The surface this binder covers on its target, a putative ribonuclease Z from Clostridium, consists mostly of strands with exposed backbone edges and hydrophobic side chains, bordered by loops and helix. The binder, a 68-residue minibinder, pairs its first and fourth strands with those edges.

Target sequence: MVLGEERRGIYLSVITDTRPIESIKKFIKDSDLFICEGTYGKDEDIEKAIKNKHMTFREAANLAKEAKVKKMLLTHFTPAMLEPAEYLENAKEVFENTIIGEDRMIFNLNFEEDKNFQQK

Starting binder sequence: LNLSSARAHRFRFEPLTPPTTPPVPLNPKGSRVLITIPPNPDDPSRISGVTVELFLESEDEEDEDEDQ

Co-folded model of the target and the binder:
Amino acid sequence: MVLGEERRGIYLSVITDTRPIESIKKFIKDSDLFICEGTYGKDEDIEKAIKNKHMTFREAANLAKEAKVKKMLLTHFTPAMLEPAEYLENAKEVFENTIIGEDRMIFNLNFEEDKNFQQK
Amino acid sequence: LNLSSARAHRFRFEPLTPPTTPPVPLNPKGSRVLITIPPNPDDPSRISGVTVELFLESEDEEDEDEDQ
């Protein structure tokens, strides 16, 4: 249990296979990296997201914004989505610091320094 | 009908204390995430950071690509 604004260290949260229910916001609050499913990229797929208990990019981004996470990484895309980056703006419009996850992507989280995240 | 069936994992890492955290690497189910703590060559009693590797592989859930 975390109280207030005092934190040290790195917080990492992972959320998959769920609708964006309110309890998630408290669970992920203040995460340095929030890894979240983004099964559907398009807002038009909202009915599929509800039916299959998943999220759209925009819904995940709303969780990130309200929980005040530092960075969101989207993953768990439907196989039908050949180019997830095509829909990235749906998330960035709500939460700017959003990244599309890629297979074998490596993310280094370091303490107390301006992070240099040199990838691939 | 959308109650509390989320797969949710939360981890906290501290720089100075060798914690009694679960052994690494960590694989939260359904997420395809591997979490490791690289060695700190300058100070073995500290952690300098955490490495997260992502694996994008759908589980058995499929989106319906075709018309229902």

Every structure and outcome here is computed, and none has been confirmed by experiment. Each mutant is made from, and compared with, the parent sequence, meaning the best binder so far. Mutations always refer to the binder.

After Val33Lys + Glu61Tyr, the binder is predicted to lose affinity. Val33, in the third strand, grazes target Ile35, while loop residue Glu61 has no stable contact. The mutant cannot be placed reliably. A charge beside a hydrophobic side chain may be the cost, but the two mutations are not separated.

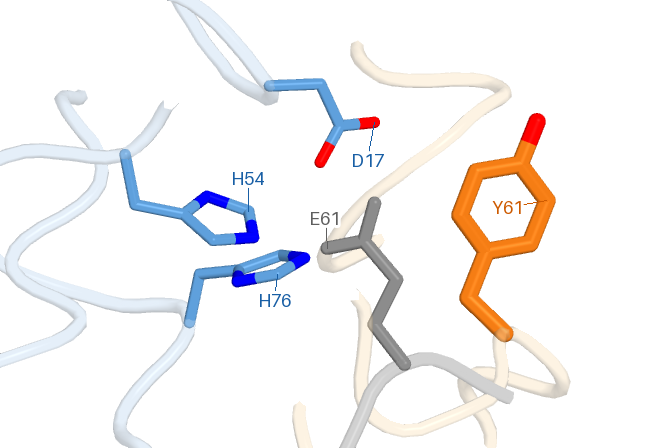
Glu61Tyr overlaid on the parent's pose near target Asp17, His54 and His76, with the old side chain gray, the new one orange and target residues blue. These views use one predicted model apiece and draw its polar contacts as dashes; the text counts only contacts that most of the models share.

With Ile35Leu + Gly49Leu + Leu54Lys, the binder appears in the model to bind far less tightly, and its pose becomes uncertain. In the parent, binder Ile35 rests on target Leu12, and Gly49 skims the target's Leu109 to Phe111. Leu54, in the fourth strand, fits against target Leu73, Thr75 and Gly101 while pairing backbones with target Arg104 and Met105. Burying lysine in that largely nonpolar site is a plausible cause.

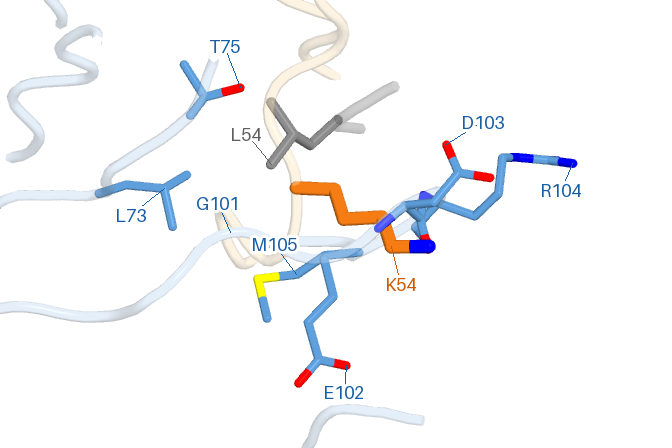
Leu54Lys overlaid on the parent's pose, with target Leu73, Thr75 and Gly101 to Met105.

In silico, His9Phe + Gly49Pro should lower affinity sharply. His9, in the first strand, lies against target Val14 and hydrogen-bonds to its backbone. No dependable pose remains. Phenylalanine could crowd that spot, or proline could distort the loop entering the fourth strand.

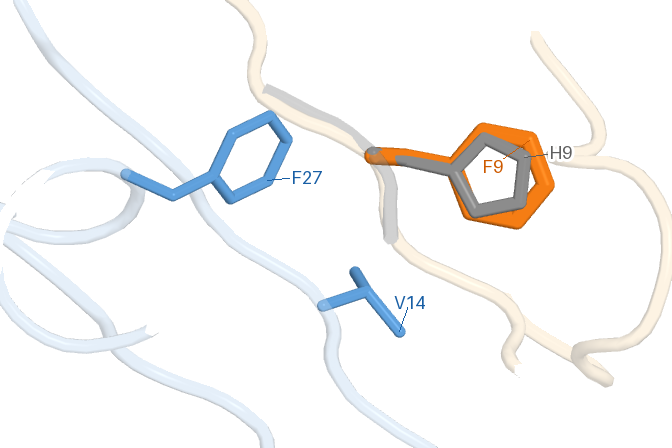
His9Phe, with target Val14 and Phe27.

After Arg12Met + Phe55Tyr, predicted affinity is about level with the parent sequence. Methionine gives up arginine's hydrogen bond to target Tyr11 but still leans on it, and tyrosine covers target Arg104 as phenylalanine does. Packing may be enough at both strand positions.

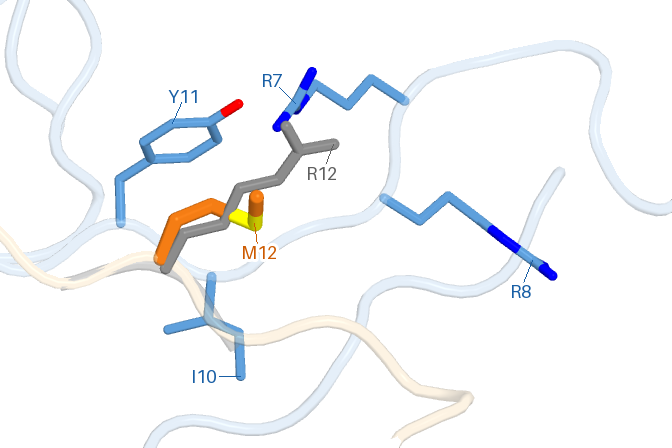
Arg12Met, with target Arg7, Arg8, Ile10 and Tyr11.

With Arg7Lys + Pro22Val + Gly49Ala, the modelled binder appears to bind more tightly. Lysine keeps the first strand's backbone bond to target Thr16 and salt bridge to target Asp17. Position 22 stays off the target, and position 49 still only brushes it. Elsewhere, binder Val24 and Val52 gain packing on target Val14 and Leu33, respectively, while binder Ser48 loses its backbone bond to target Phe111 and Leu54 leaves target Thr75. Removing a proline from the second strand might help it settle, though no mutation is isolated. All three are carried forward.

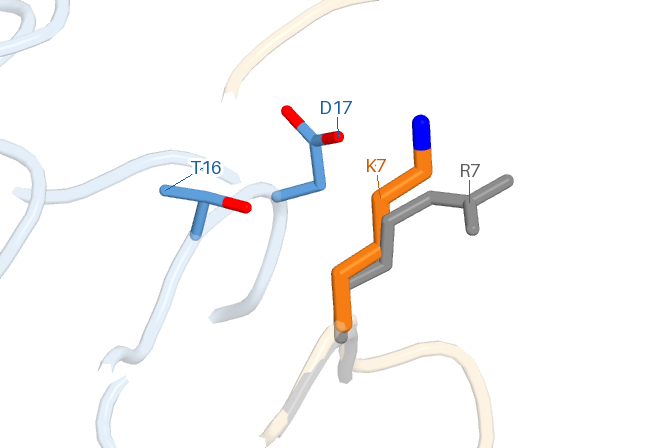
Arg7Lys, with target Thr16 and Asp17.

In silico, Ser5Asp + Thr36Ile should leave affinity much as it is. Loop position 5 scarcely reaches target Asp17 with either side chain, so the added negative charge probably matters little. Position 36, in the third strand, makes no lasting contact either way.

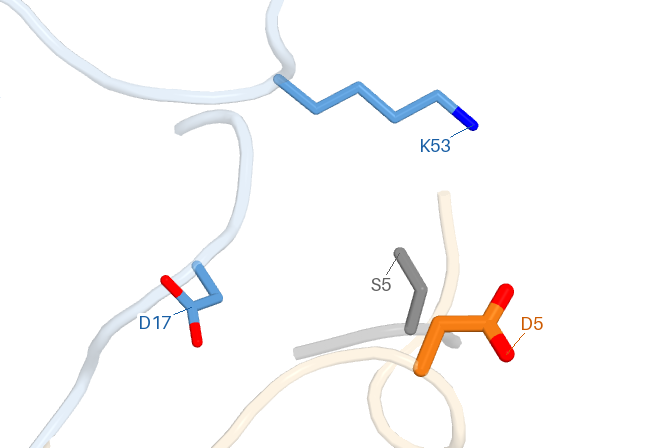
Ser5Asp, with target Asp17 and Lys53.

After Glu53Trp + Glu57His, the binder is expected to roughly match the parent's affinity. Tryptophan, in the fourth strand, keeps glutamate's packing on target Ile106 but drops its contacts with target Arg104, suggesting that their salt bridge is dispensable. Loop position 57 stays clear of the target.

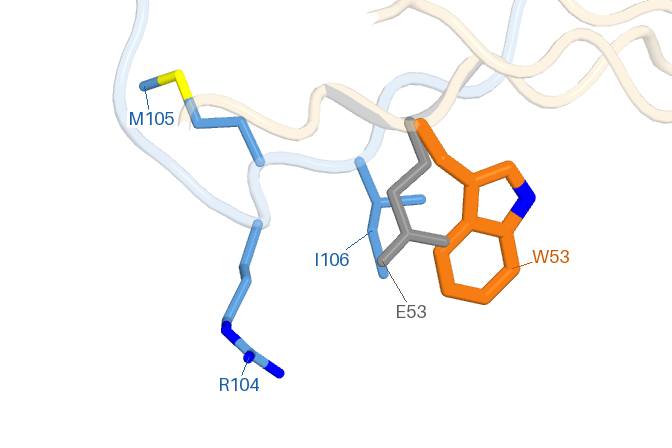
Glu53Trp, with target Arg104, Met105 and Ile106.

With Ile47Val + Glu57Gln, the binder appears, by computation, to bind just as tightly. The shorter valine still reaches target Phe111 from its loop, and position 57 remains unengaged. Binder Ser48 regains its backbone bond to that phenylalanine and Val50 packs against it, without evident benefit.

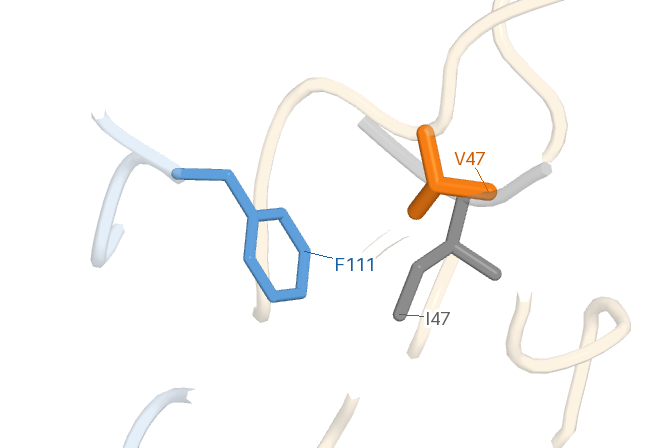
Ile47Val, with target Phe111.

In silico, Glu14Leu + Leu26His + Leu54Glu should greatly reduce affinity, and no trustworthy pose emerges. In the parent, loop residues Glu14 and Leu26 touch the target only lightly, whereas Leu54 nestles against target Leu73, Gly101 and Met105. Charges of both signs at position 54 have now accompanied large losses. This suggests that the site needs a hydrophobic residue, although neither charge is tested alone.

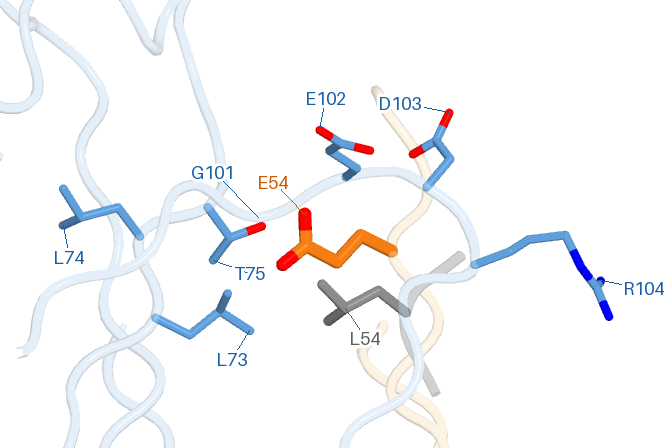
Leu54Glu, with target Leu73 to Thr75 and Gly101 to Arg104.

After Lys7Asp + Pro15Met, computed affinity stays near the parent's. Aspartate turns the salt bridge with target Asp17 into a meeting of like charges, yet keeps the backbone bond to target Thr16 and packs against that residue. Methionine, in a loop, retains proline's contact with target Phe111 and also reaches target Arg7. Either charge matters little at binder position 7, or the mutations offset each other.

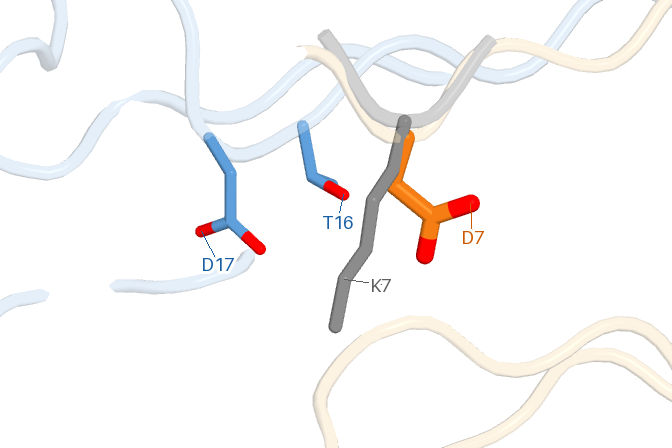
Lys7Asp, with target Thr16 and Asp17.

With Phe13Trp + Leu26Ala, the binder appears to bind less tightly in the prediction. Tryptophan keeps the first strand's backbone bond to target Ile10 and adds packing on target Ile10 and Leu12. Alanine loses leucine's light contacts with target Val14, Thr16, Thr75 and His76. Binder Val24 and Val33 also slip off target Val14 and Ile35, respectively. The bulkier ring or the trimmed leucine may be unsettling the neighboring packing.

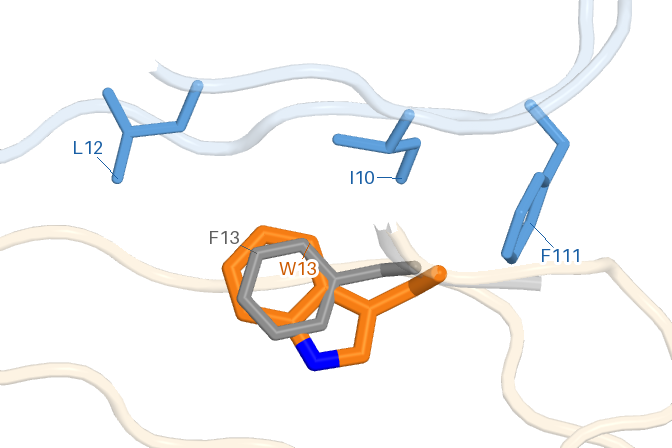
Phe13Trp, with target Ile10, Leu12 and Phe111.

In silico, Arg10Trp + Pro15Asp should have little effect on affinity. Like arginine, tryptophan lies on target Tyr11 and Phe27 and bonds to the latter's backbone, but it trades a hydrogen bond to target Lys29 for packing on target Ser13. Aspartate exchanges contact with target Phe111 for a salt bridge to target Arg7. Gains and losses may cancel.

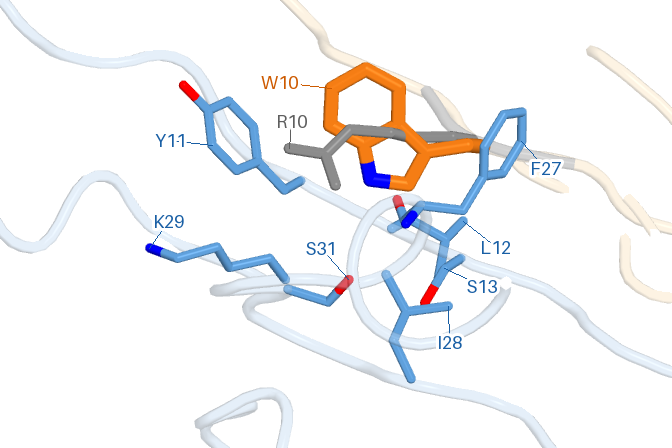
Arg10Trp, with target Tyr11 to Ser13, Phe27 to Lys29 and Ser31.

After Pro28Ser + Ile37Gly, the binder is predicted to gain affinity. Neither position, one in a loop and one in the third strand, holds a contact with the target before or after. However, binder Phe13 now packs against target Leu12, and Leu26 against target Thr75. The effect is presumably indirect, perhaps a small adjustment of the fold. Both mutations join the parent sequence.

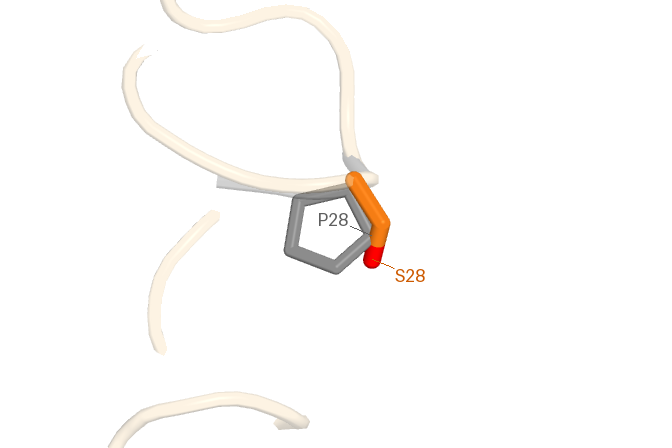
Pro28Ser, with no target residue near enough to be drawn.

With Ala49Leu + Glu61Val, the modelled binder appears to hold the target more tightly. Leucine rests on target Asn108, where alanine only skims the residues just beyond. Valine moves from glutamate's contact with target Pro79 onto target His76, Phe77 and Thr78. Added nonpolar contact from these two loop positions could explain the gain, and both mutations are kept. Leu49's presence here also shifts suspicion for the earlier triple mutant toward its other mutations.

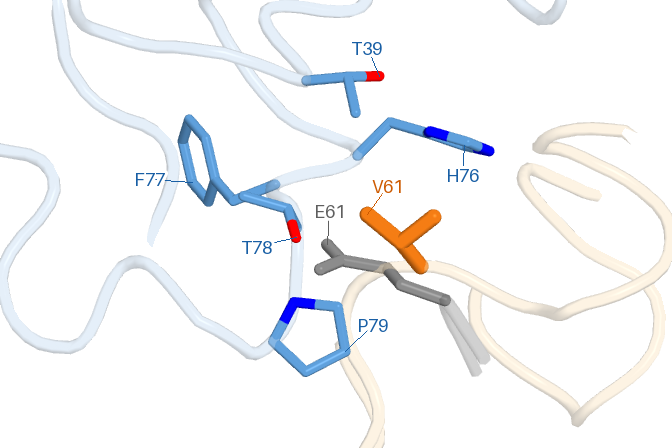
Glu61Val, with target Thr39 and His76 to Pro79.

In silico, Leu49Gly + Val61Glu should not appreciably alter affinity. Glycine gives up target Asn108 and glutamate leaves the target's His76 to Thr78 loop, while binder Lys7 recovers its salt bridge to target Asp17. Losing both new contacts at so little cost casts doubt on them as the reason for the preceding gain.

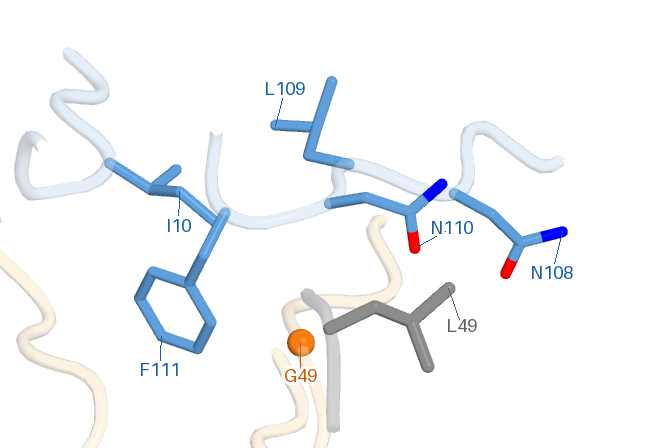
Leu49Gly, with target Ile10 and Asn108 to Phe111.

After Val61Glu + Glu66Lys, the binder should show about the same computed affinity as its parent. Glutamate at 61 merely grazes target Pro79, and lysine at 66 loses faint contacts with target Asn52 and Thr78. The Lys7 salt bridge returns again. The binder's tail seems tolerant of charge.

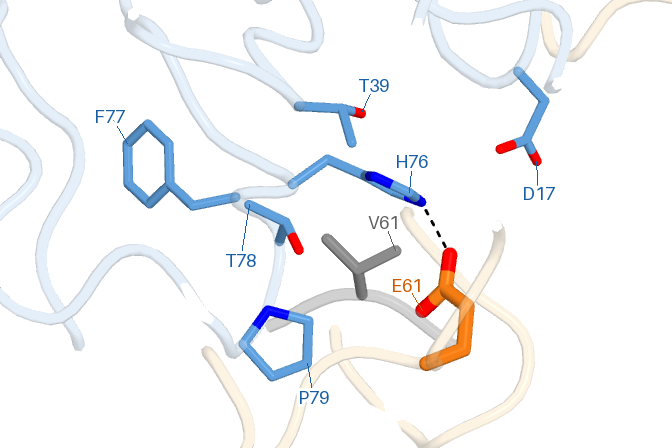
Val61Glu, with target Asp17, Thr39 and His76 to Pro79.

With Ser5Asp + Leu49Gly, the binder appears to bind about as tightly in the model. Aspartate this time forms a salt bridge with target Lys53, while glycine again forfeits the packing on target Asn108. Since both mutations also occur in other neutral mutants, each effect is probably small.

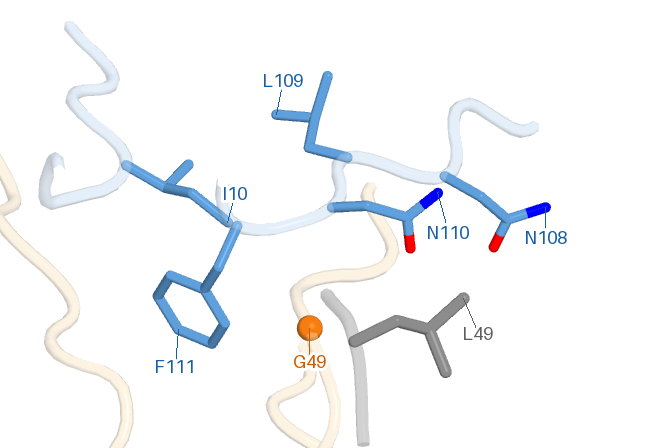
Leu49Gly, with target Ile10 and Asn108 to Phe111.

In silico, Pro23Glu + Val61Glu should leave affinity essentially unchanged. Position 23, in the second strand, engages the target with neither side chain. Glutamate at 61 only brushes target Phe77 to Pro79, and binder His9 loses its packing on target Val14. Valine's closer fit again seems optional.

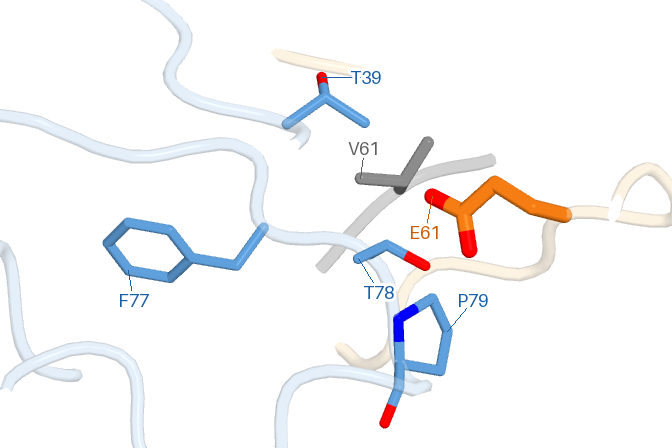
Val61Glu with the parent overlaid on the mutant's pose, near target Thr39 and Phe77 to Pro79.

The best binder overall carries Arg7Lys + Pro22Val + Pro28Ser + Ile37Gly + Gly49Leu + Glu61Val. It is predicted to bind far more tightly than the starting binder, with a confidently modelled interface.

Final binder sequence: LNLSSAKAHRFRFEPLTPPTTVPVPLNSKGSRVLITGPPNPDDPSRISLVTVELFLESEDVEDEDEDQ

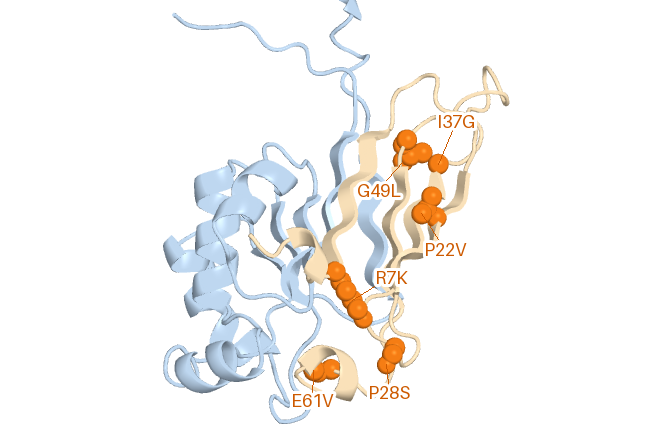
The final complex, with the target pale blue, the binder pale orange and side chains that differ from the start as orange spheres.

Against this target, the predictions favor two paired strands. Binder residues 7, 9, 11 and 13 bond to the backbone of target Thr16, Val14, Leu12 and Ile10, and binder residues 50, 52 and 54 to that of target Leu109, Phe107, Met105 and Arg104. Hydrophobic side chains fill in around them: binder Phe11, Phe13, Ile35 and Val52 on target Leu12, Val24 on target Val14, Leu26 on target Thr75, and Leu54 on target Leu73.

The predictions are permissive at binder positions 5, 7, 10, 12, 15, 53 and 57, where no particular salt bridge seems essential. Leu49 and Val61 suit their surroundings but appear replaceable, and changes away from the interface are worth exploring. The clearest thing to avoid is a charge at position 54. Lys33, Phe9, Pro49, Trp13 and replacements of Leu26 also call for caution, though each appears only alongside other mutations.